Q: The target is a DUF433 domain-containing protein from Halobacteria: MAEIVKTEGVLGGKARLDGRRIAVLDIAERVLDHGRTPEHVVDQLDITLAEVYAALAYYYEHIDEMNAARERRRERDEQLRRESKAPETIEQ

The starting nanobody, numbered sequentially along its chain, is: QVQLQESGGGLVQAGGSLRLSCVASGRSISNHLMVWFRQAPGKERKFVAAILGSRPAYAESVKGRFTISRDNAKNTVHLQMNSLKPEDTAVYYCHSIDLRRRVAYWGKGTQVTVSS

The predicted pose of the binder on its target:
Amino acid sequence: MAEIVKTEGVLGGKARLDGRRIAVLDIAERVLDHGRTPEHVVDQLDITLAEVYAALAYYYEHIDEMNAARERRRERDEQLRRESKAPETIEQ
Amino acid sequence: QVQLQESGGGLVQAGGSLRLSCVASGRSISNHLMVWFRQAPGKERKFVAAILGSRPAYAESVKGRFTISRDNAKNTVHLQMNSLKPEDTAVYYCHSIDLRRRVAYWGKGTQVTVSS
């Protein structure tokens, strides 16, 4: 459904598409950061165009939340890269 | 900078029709993601319909009854609402998203009231 929900225990409570395990940020980064068309994201994630548009609209309505989510994802990705290369030196 | 002004709301009986307009000024919206939201009393804003370029999409609850369209020459987006139901009663908001510049704008809303 083209509704955005947050559910404790699903994707860590992140904003996501209702009925899916796809975060708003997953959609928004593909379009905004990687230059994918909404139609490409429809095909890539097997979702509807309404769902892509709803996620983009949520993103711009909740920009502070989305900026915080981007920062947490960036930090987690860097930590995972460090753990892959030198796992015994990374405590968290 | 974009300013949005909605019009066309009002009181209508169930089964009736209304046509909403959202006129933009300041900058062309031809490459914006244009969205209609609605907010019923005591509820959160809900996605209704959106259009990017010539590709529209709709919430399931309005599919087949509502049509979003744009007139780029008039810098305007429309929402044709047919077969209206009391459940469609809400303030309808126009929302313009410039994906490239990463900025968004809201209109002030227009009331739609559907009586039984």
């Amino acid at each position: 459904m083209a509704e955005i929900v947050k559910t404790e225990g699903v994707l860590g409570g992140k904003a996501r598409l209702d009925g899916r395990r796809i975060a708003v940020l997953d959609i928004a980064e593909r379009v905004l950061d990687h230059g994918r068309t909404p139609e490409h994201v429809v095909d890539q994630l097997d979702i509807t165009l309404a769902e892509v548009y709803a996620a983009l609209a949520y993103y711009y309505e909740h920009i502070d939340e989305m900026n915080a989510a981007r920062e947490r994802r960036r930090e987690r990705d860097e930590q995972l890269r460090r753990e892959s290369k030198a796992p015994e030196t990374i405590e968290q | 900078q974009v300013q949005l002004q909605e019009s066309g709301g009002g009181l209508v009986q169930a089964g009736g029709s209304l046509r909403l307009s959202c006129v933009a000024s300041g900058r062309s919206i031809s490459n914006h993601l244009m969205v209609w939201f609605r907010q019923a009393p005591g509820k959160e804003r809900k996605f209704v319909a959106a259009i990017l370029g010539s590709r529209p999409a709709y919430a399931e609850s309005v599919k087949g009854r509502f049509t979003i369209s744009r007139d780029n020459a008039k810098n305007t987006v429309h929402l044709q609402m047919n077969s209206l139901k009391p459940e469609d009663t809400a303030v309808y908001y126009c929302h313009s998203i410039d994906l490239r510049r990463r900025v968004a704008y809201w209109g002030k809303g227009t009331q739609v009231t559907v009586s039984s």

A: All the structures and changes in binding I describe are predictions, not measurements.

Q: What does Ala57→Pro, in the binder's CDR2, do to its affinity for the target?

A: It lowers the predicted affinity. The alanine nestles against the target's Leu49, Ala50 and Tyr53, whereas the proline mutant cannot be placed reliably. Proline restricts the backbone and removes its amide hydrogen, which may distort this close fit.

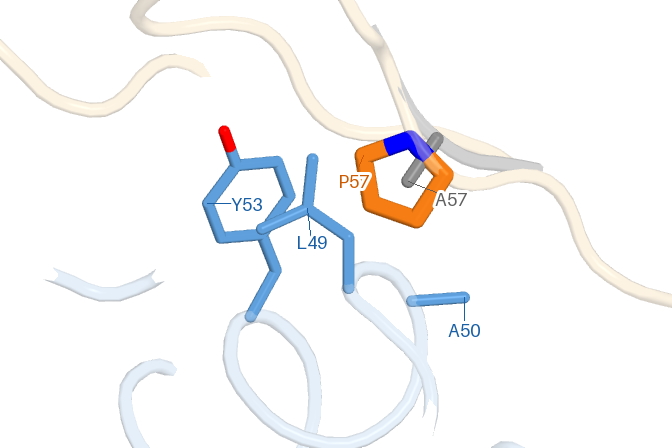
Ala57→Pro laid onto the earlier pose beside target Leu49, Ala50 and Tyr53, with the old side chain gray, the new one orange and target residues blue. Only one of the repeated predictions is pictured each time, with dashes for its possible hydrogen bonds; the text follows the consensus of the predictions, so the two can differ.

Q: Should I expect Leu99→Met, in CDR3, to leave binding intact or change it?

A: Expect a large change for the better. Leucine touches the target's Leu32, while methionine keeps that contact and also reaches the target's Tyr60. Its longer, flexible chain probably fits this hydrophobic patch more fully. This mutant becomes the current lead.

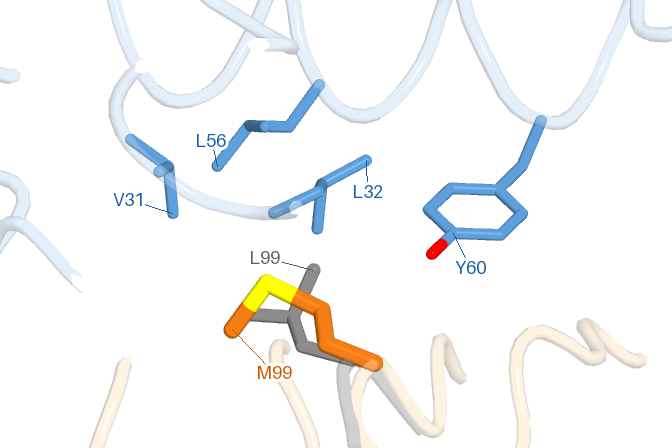
Leu99→Met with target Val31, Leu32, Leu56 and Tyr60.

Q: What are Ile29→Thr in CDR1 and Met99→Leu likely to do to binding together?

A: Likely diminish it sharply. Binder position 29 has no steady target contact either way. Leucine at 99 keeps the target's Leu32 but loses Tyr60, and the binder's Phe47 also loses touch with target Ala50. Undoing the previous gain could explain the drop, though the threonine may contribute. Met99 stays.

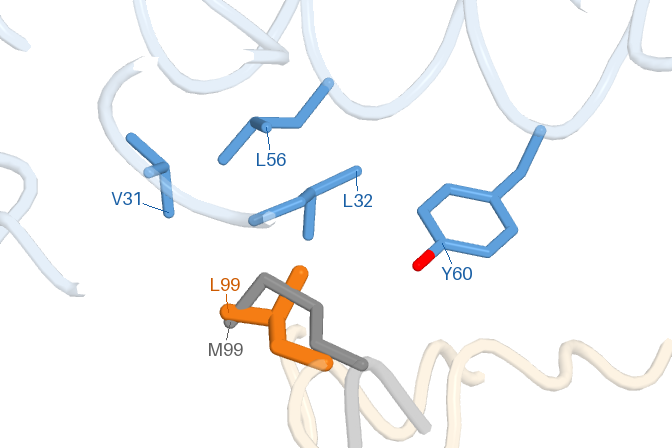
Met99→Leu with target Val31, Leu32, Leu56 and Tyr60.

Q: What would you expect Leu33→Ile in CDR1, with Ala50→Val in CDR2, to do to the strength of binding?

A: Probably weaken it greatly. In the current lead, Leu33 rests against the target's Tyr53 and Leu56, and the binder's Ala50 meets that same tyrosine. The mutant has no dependable binding pose. Both new side chains branch next to the backbone and might crowd the tyrosine, but their effects cannot be separated.

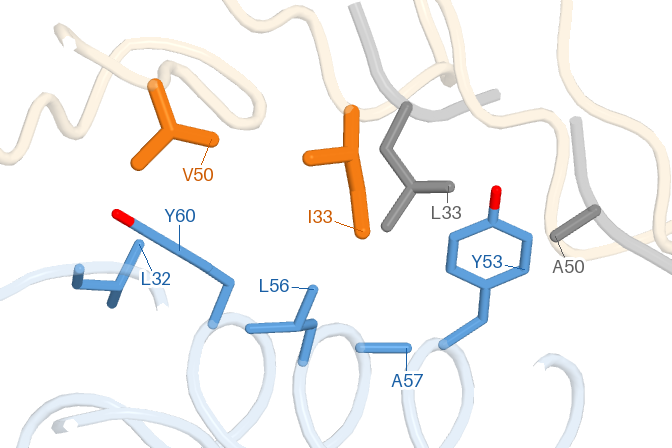
Leu33→Ile and Ala50→Val with target Leu32, Tyr53, Leu56, Ala57 and Tyr60.

Q: Classify the effect of Leu33→Val with Ala50→Leu as increased, decreased or unchanged binding.

A: Greatly decreased, by prediction. The original residues both touch the target's Tyr53, and the new pair yields no trustworthy complex. Shrinking one side chain apparently does not compensate for enlarging the other, which suggests that shape matters here as well as hydrophobicity.

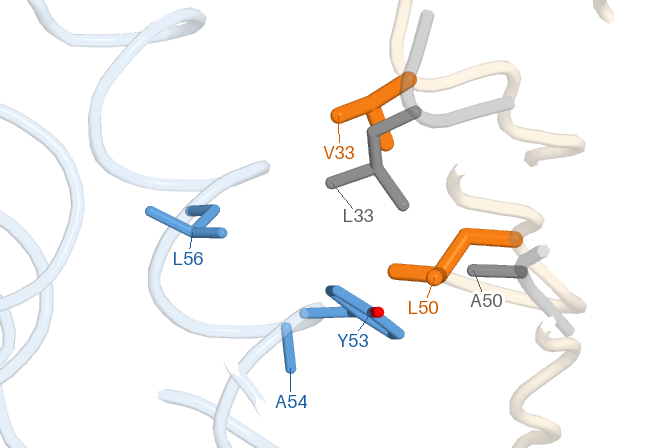
Leu33→Val and Ala50→Leu with target Tyr53, Ala54 and Leu56.

Q: Up, down or flat: binding after Arg55→Gly and Ala57→Phe, both in CDR2?

A: Far down, in the prediction. Arg55 forms a salt bridge with the target's Glu39 and a backbone hydrogen bond to its Tyr53. Glycine cannot supply the charge, and phenylalanine puts a ring where a methyl group fits. Either could explain why the mutant's position on the target becomes uncertain.

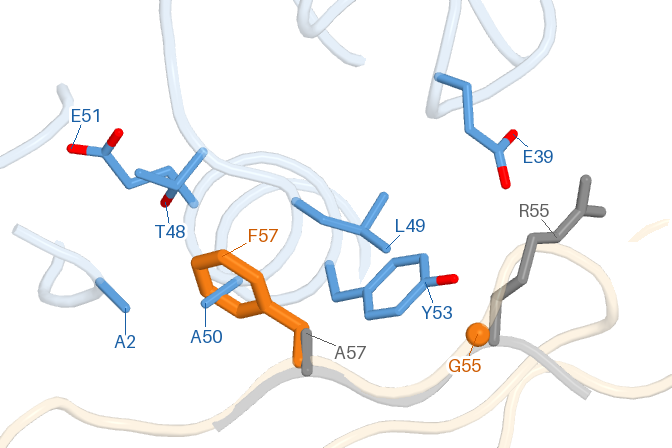
Arg55→Gly and Ala57→Phe laid onto the earlier pose, near target Glu39, Leu49, Ala50 and Tyr53.

Q: What does Leu52→Arg, in CDR2, do to affinity?

A: It lowers the computed affinity substantially. Arginine touches the target's Pro38 and Tyr53 just as leucine does, so the contacts alone do not explain the loss. One possibility is that a charged group is costly against this largely nonpolar surface.

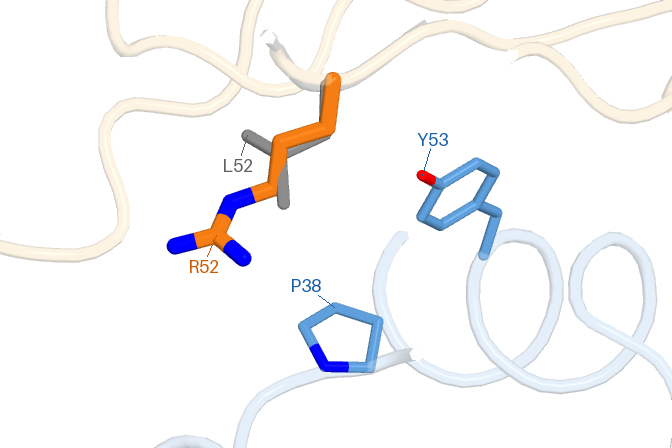
Leu52→Arg with target Pro38 and Tyr53.

Q: Should I expect Ala57→Arg, with Ile97→Met in CDR3, to leave binding intact?

A: No, expect a large change for the worse. The binder's Ile97 lies against the target's Ala57 and Tyr60, and its own Ala57 sits close to target Leu49, Ala50 and Tyr53. No convincing pose emerges once both change. Arginine may be too bulky, but the methionine cannot be cleared of blame.

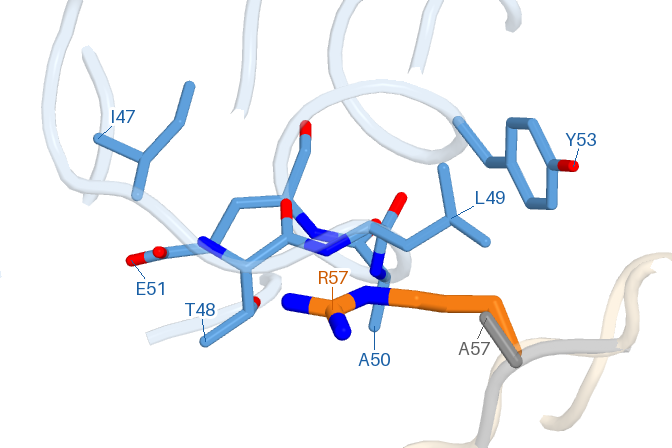
Ala57→Arg laid onto the earlier pose, near target Leu49, Ala50, Glu51 and Tyr53.

Q: What's Met99→Asp likely to do to binding?

A: Likely diminish it a great deal. Aspartate makes a hydrogen bond to the target's Tyr60 but gives up methionine's packing against that ring and target Leu32. The bond apparently cannot repay the lost hydrophobic contact and the cost of drawing a charge away from water.

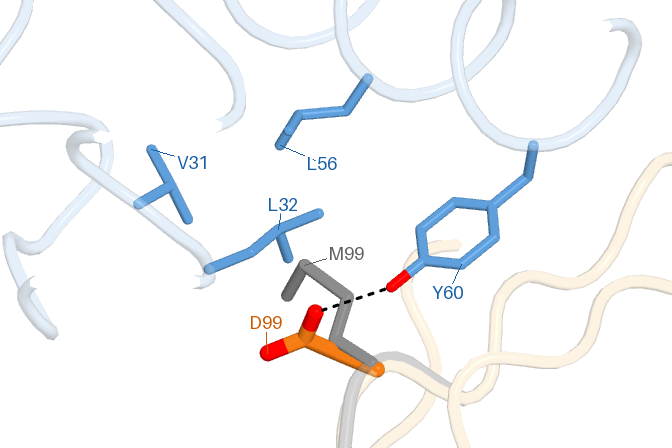
Met99→Asp with target Val31, Leu32, Leu56 and Tyr60.

Q: What would you expect Arg100→Ser, in CDR3, to do to binding, if anything?

A: Probably strengthen it. Neither residue has steady contact with the target, so the contacts offer no explanation. An indirect effect on the loop's shape or charge is possible. This mutant, carrying Met99 and Ser100, becomes the current lead.

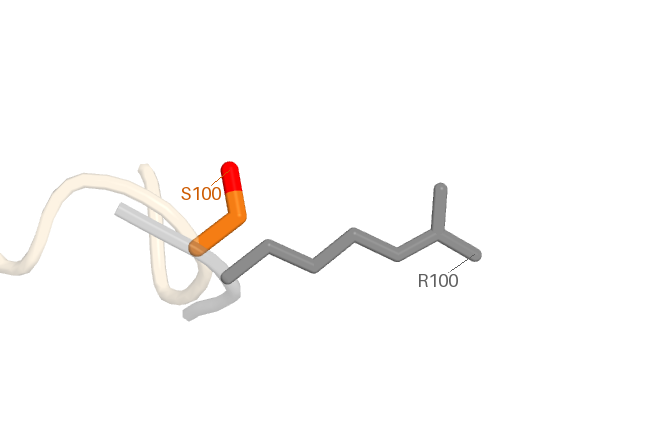
Arg100→Ser, with no target residue close enough to be drawn.

Q: How would you classify binding after Arg55→Ile: increased, decreased or unchanged?

A: Predicted binding is sharply decreased. Arginine pairs with the target's Glu39, which the shorter, uncharged isoleucine cannot do, and the mutant has no reliable placement. As the only substitution, it shows that this position matters in the predictions, plausibly through the salt bridge.

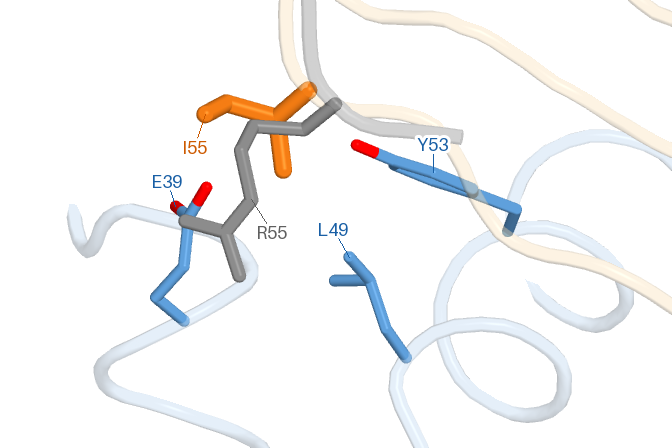
Arg55→Ile with target Glu39, Leu49 and Tyr53.

Q: Up, down or flat: binding after Ala57→Pro with Tyr58→Trp, in CDR2?

A: Predicted to be far down. The binder's Tyr58 only grazes the target's Ala50, while its Ala57 is well seated beside it. With both replaced, the pose is uncertain. Proline is already unfavorable alone, so this says little about tryptophan itself.

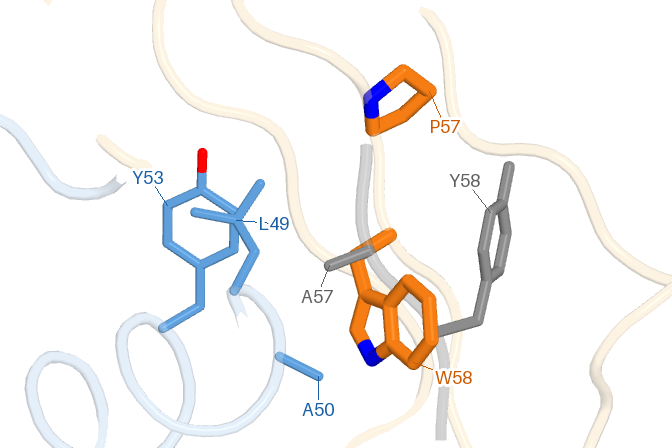
Ala57→Pro and Tyr58→Trp with target Leu49, Ala50 and Tyr53.

Q: What do Pro56→Tyr in CDR2 and Arg102→Ser in CDR3 do to affinity?

A: They lower the modelled affinity greatly, leaving no credible pose. Pro56 just brushes the target's Leu49 and Tyr53, but may hold its loop in shape. Arg102 leans on the target's Tyr60, though it also lies near the like charge of target Arg70. Serine would relieve that repulsion at the expense of packing. Either substitution could be responsible.

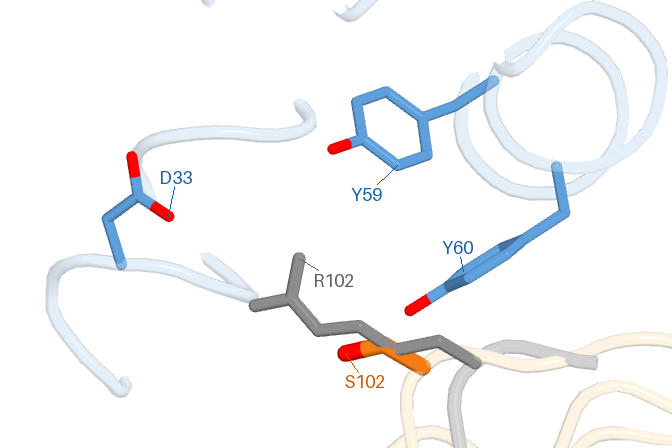
Arg102→Ser with target Asp33, Tyr59 and Tyr60.

Q: Should I expect Met99→Phe to leave binding intact or change it?

A: Expect it to change considerably, for the worse. In the current lead, methionine contacts the target's Leu32 and Tyr60 and makes a backbone hydrogen bond to Tyr60. The phenylalanine mutant finds no dependable position. With leucine also faring worse, the site seems to suit a slender, flexible chain over a branched or rigid one.

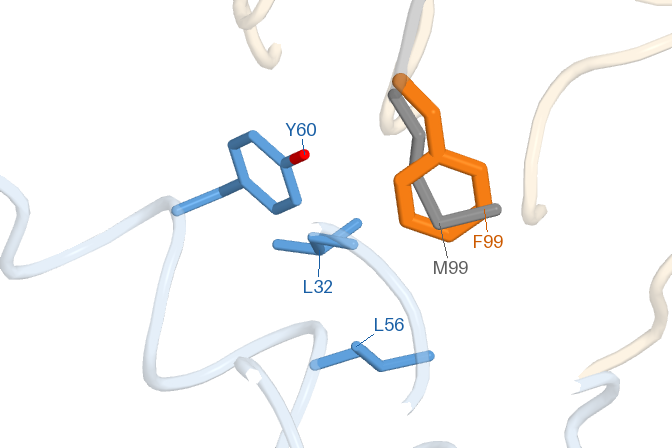
Met99→Phe laid onto the earlier pose, with target Leu32, Leu56 and Tyr60.

Q: What are Ala57→Trp and, in CDR3, His95→Asn likely to do to binding?

A: Likely diminish it severely. His95 touches and hydrogen-bonds to the target's Glu61, which the shorter asparagine might not reach. Tryptophan would need far more room than alanine against target Leu49, Ala50 and Tyr53. The mutant's complex is too uncertain to give new contacts, and neither substitution is isolated.

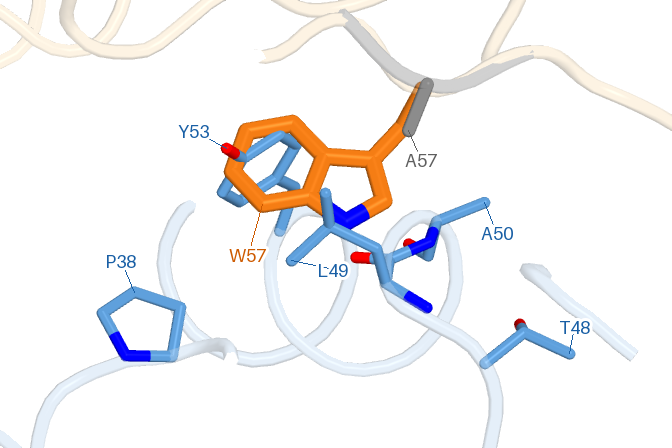
Ala57→Trp laid onto the earlier pose, near target Pro38, Leu49, Ala50 and Tyr53.

Q: What would you expect Arg55→Lys with Tyr58→Val to do to the strength of binding?

A: Probably strengthen it. Lysine keeps the salt bridge to the target's Glu39 and the backbone hydrogen bond to its Tyr53, though it loses arginine's packing against the glutamate. Valine, like tyrosine, only skims target Ala50. The retained charge probably explains why lysine is tolerated, but the contacts do not explain the gain, and neither substitution can claim it alone. Both carry forward into the current lead.

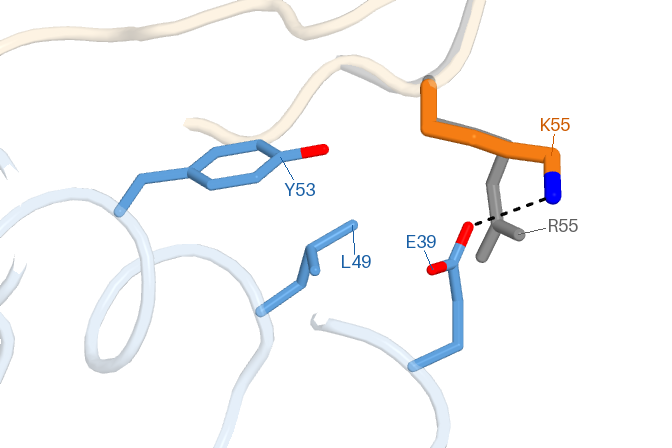
Arg55→Lys with target Glu39, Leu49 and Tyr53.

Q: Classify the effect of the binder's Ala50→Phe as increased, decreased or unchanged binding.

A: Greatly decreased, as computed. Alanine sits against the target's Tyr53, and with phenylalanine there is no reliable pose. The ring probably lacks room, consistent with the earlier losses in mutants carrying valine or leucine here.

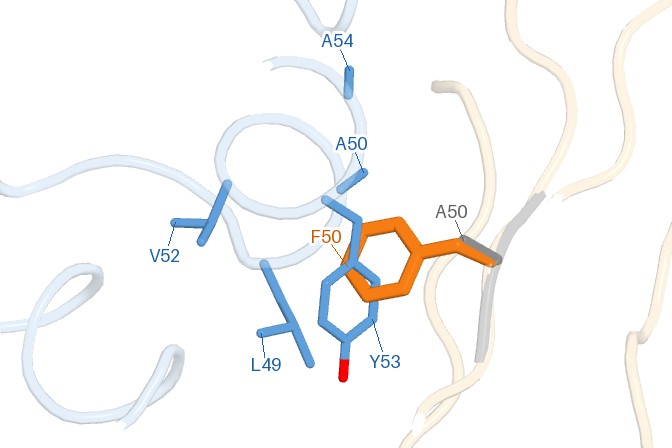
Ala50→Phe laid onto the earlier pose, near target Leu49, Ala50, Tyr53 and Ala54.

Q: Which design comes out best overall?

A: The one combining Arg55→Lys, Tyr58→Val, Leu99→Met and Arg100→Ser. It is predicted to bind far better than the starting nanobody, and its interface is modelled with confidence. Its sequence is: QVQLQESGGGLVQAGGSLRLSCVASGRSISNHLMVWFRQAPGKERKFVAAILGSKPAVAESVKGRFTISRDNAKNTVHLQMNSLKPEDTAVYYCHSIDMSRRVAYWGKGTQVTVSS

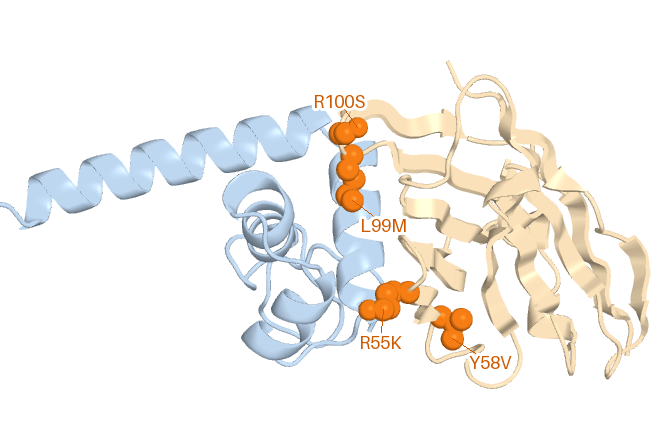
The final complex, with the target pale blue, the binder pale orange and side chains that differ from the start as orange spheres.

Q: What does this target want from a binder?

A: The predictions favor a close, largely hydrophobic fit to the target's helices around Tyr53 and Tyr60. Binder Leu33, Phe47, Ala50, Leu52 and Ala57 surround Tyr53, with Phe47 also reaching the target's Ala2 and Glu3. Binder Ile97, Met99 and Arg102 cover Tyr60, and Phe37 meets the target's Ala57. Methionine is the best residue tried at binder position 99, although its contact with target Leu32 is absent from the final model.

Around this core, the predictions favor a long, positive side chain at binder position 55 for the target's Glu39. The binder's His95 and Trp106 meet the target's Glu61, though neither is tested alone. Serine is preferred to arginine at binder position 100, for reasons the contacts do not reveal.

On the binder, the predictions favor keeping alanine at 50 and 57, although the case against bulk at 57 rests on paired substitutions. They argue against proline at 57, arginine at 52, loss of the positive charge at 55, and an acidic, branched or aromatic side chain at 99.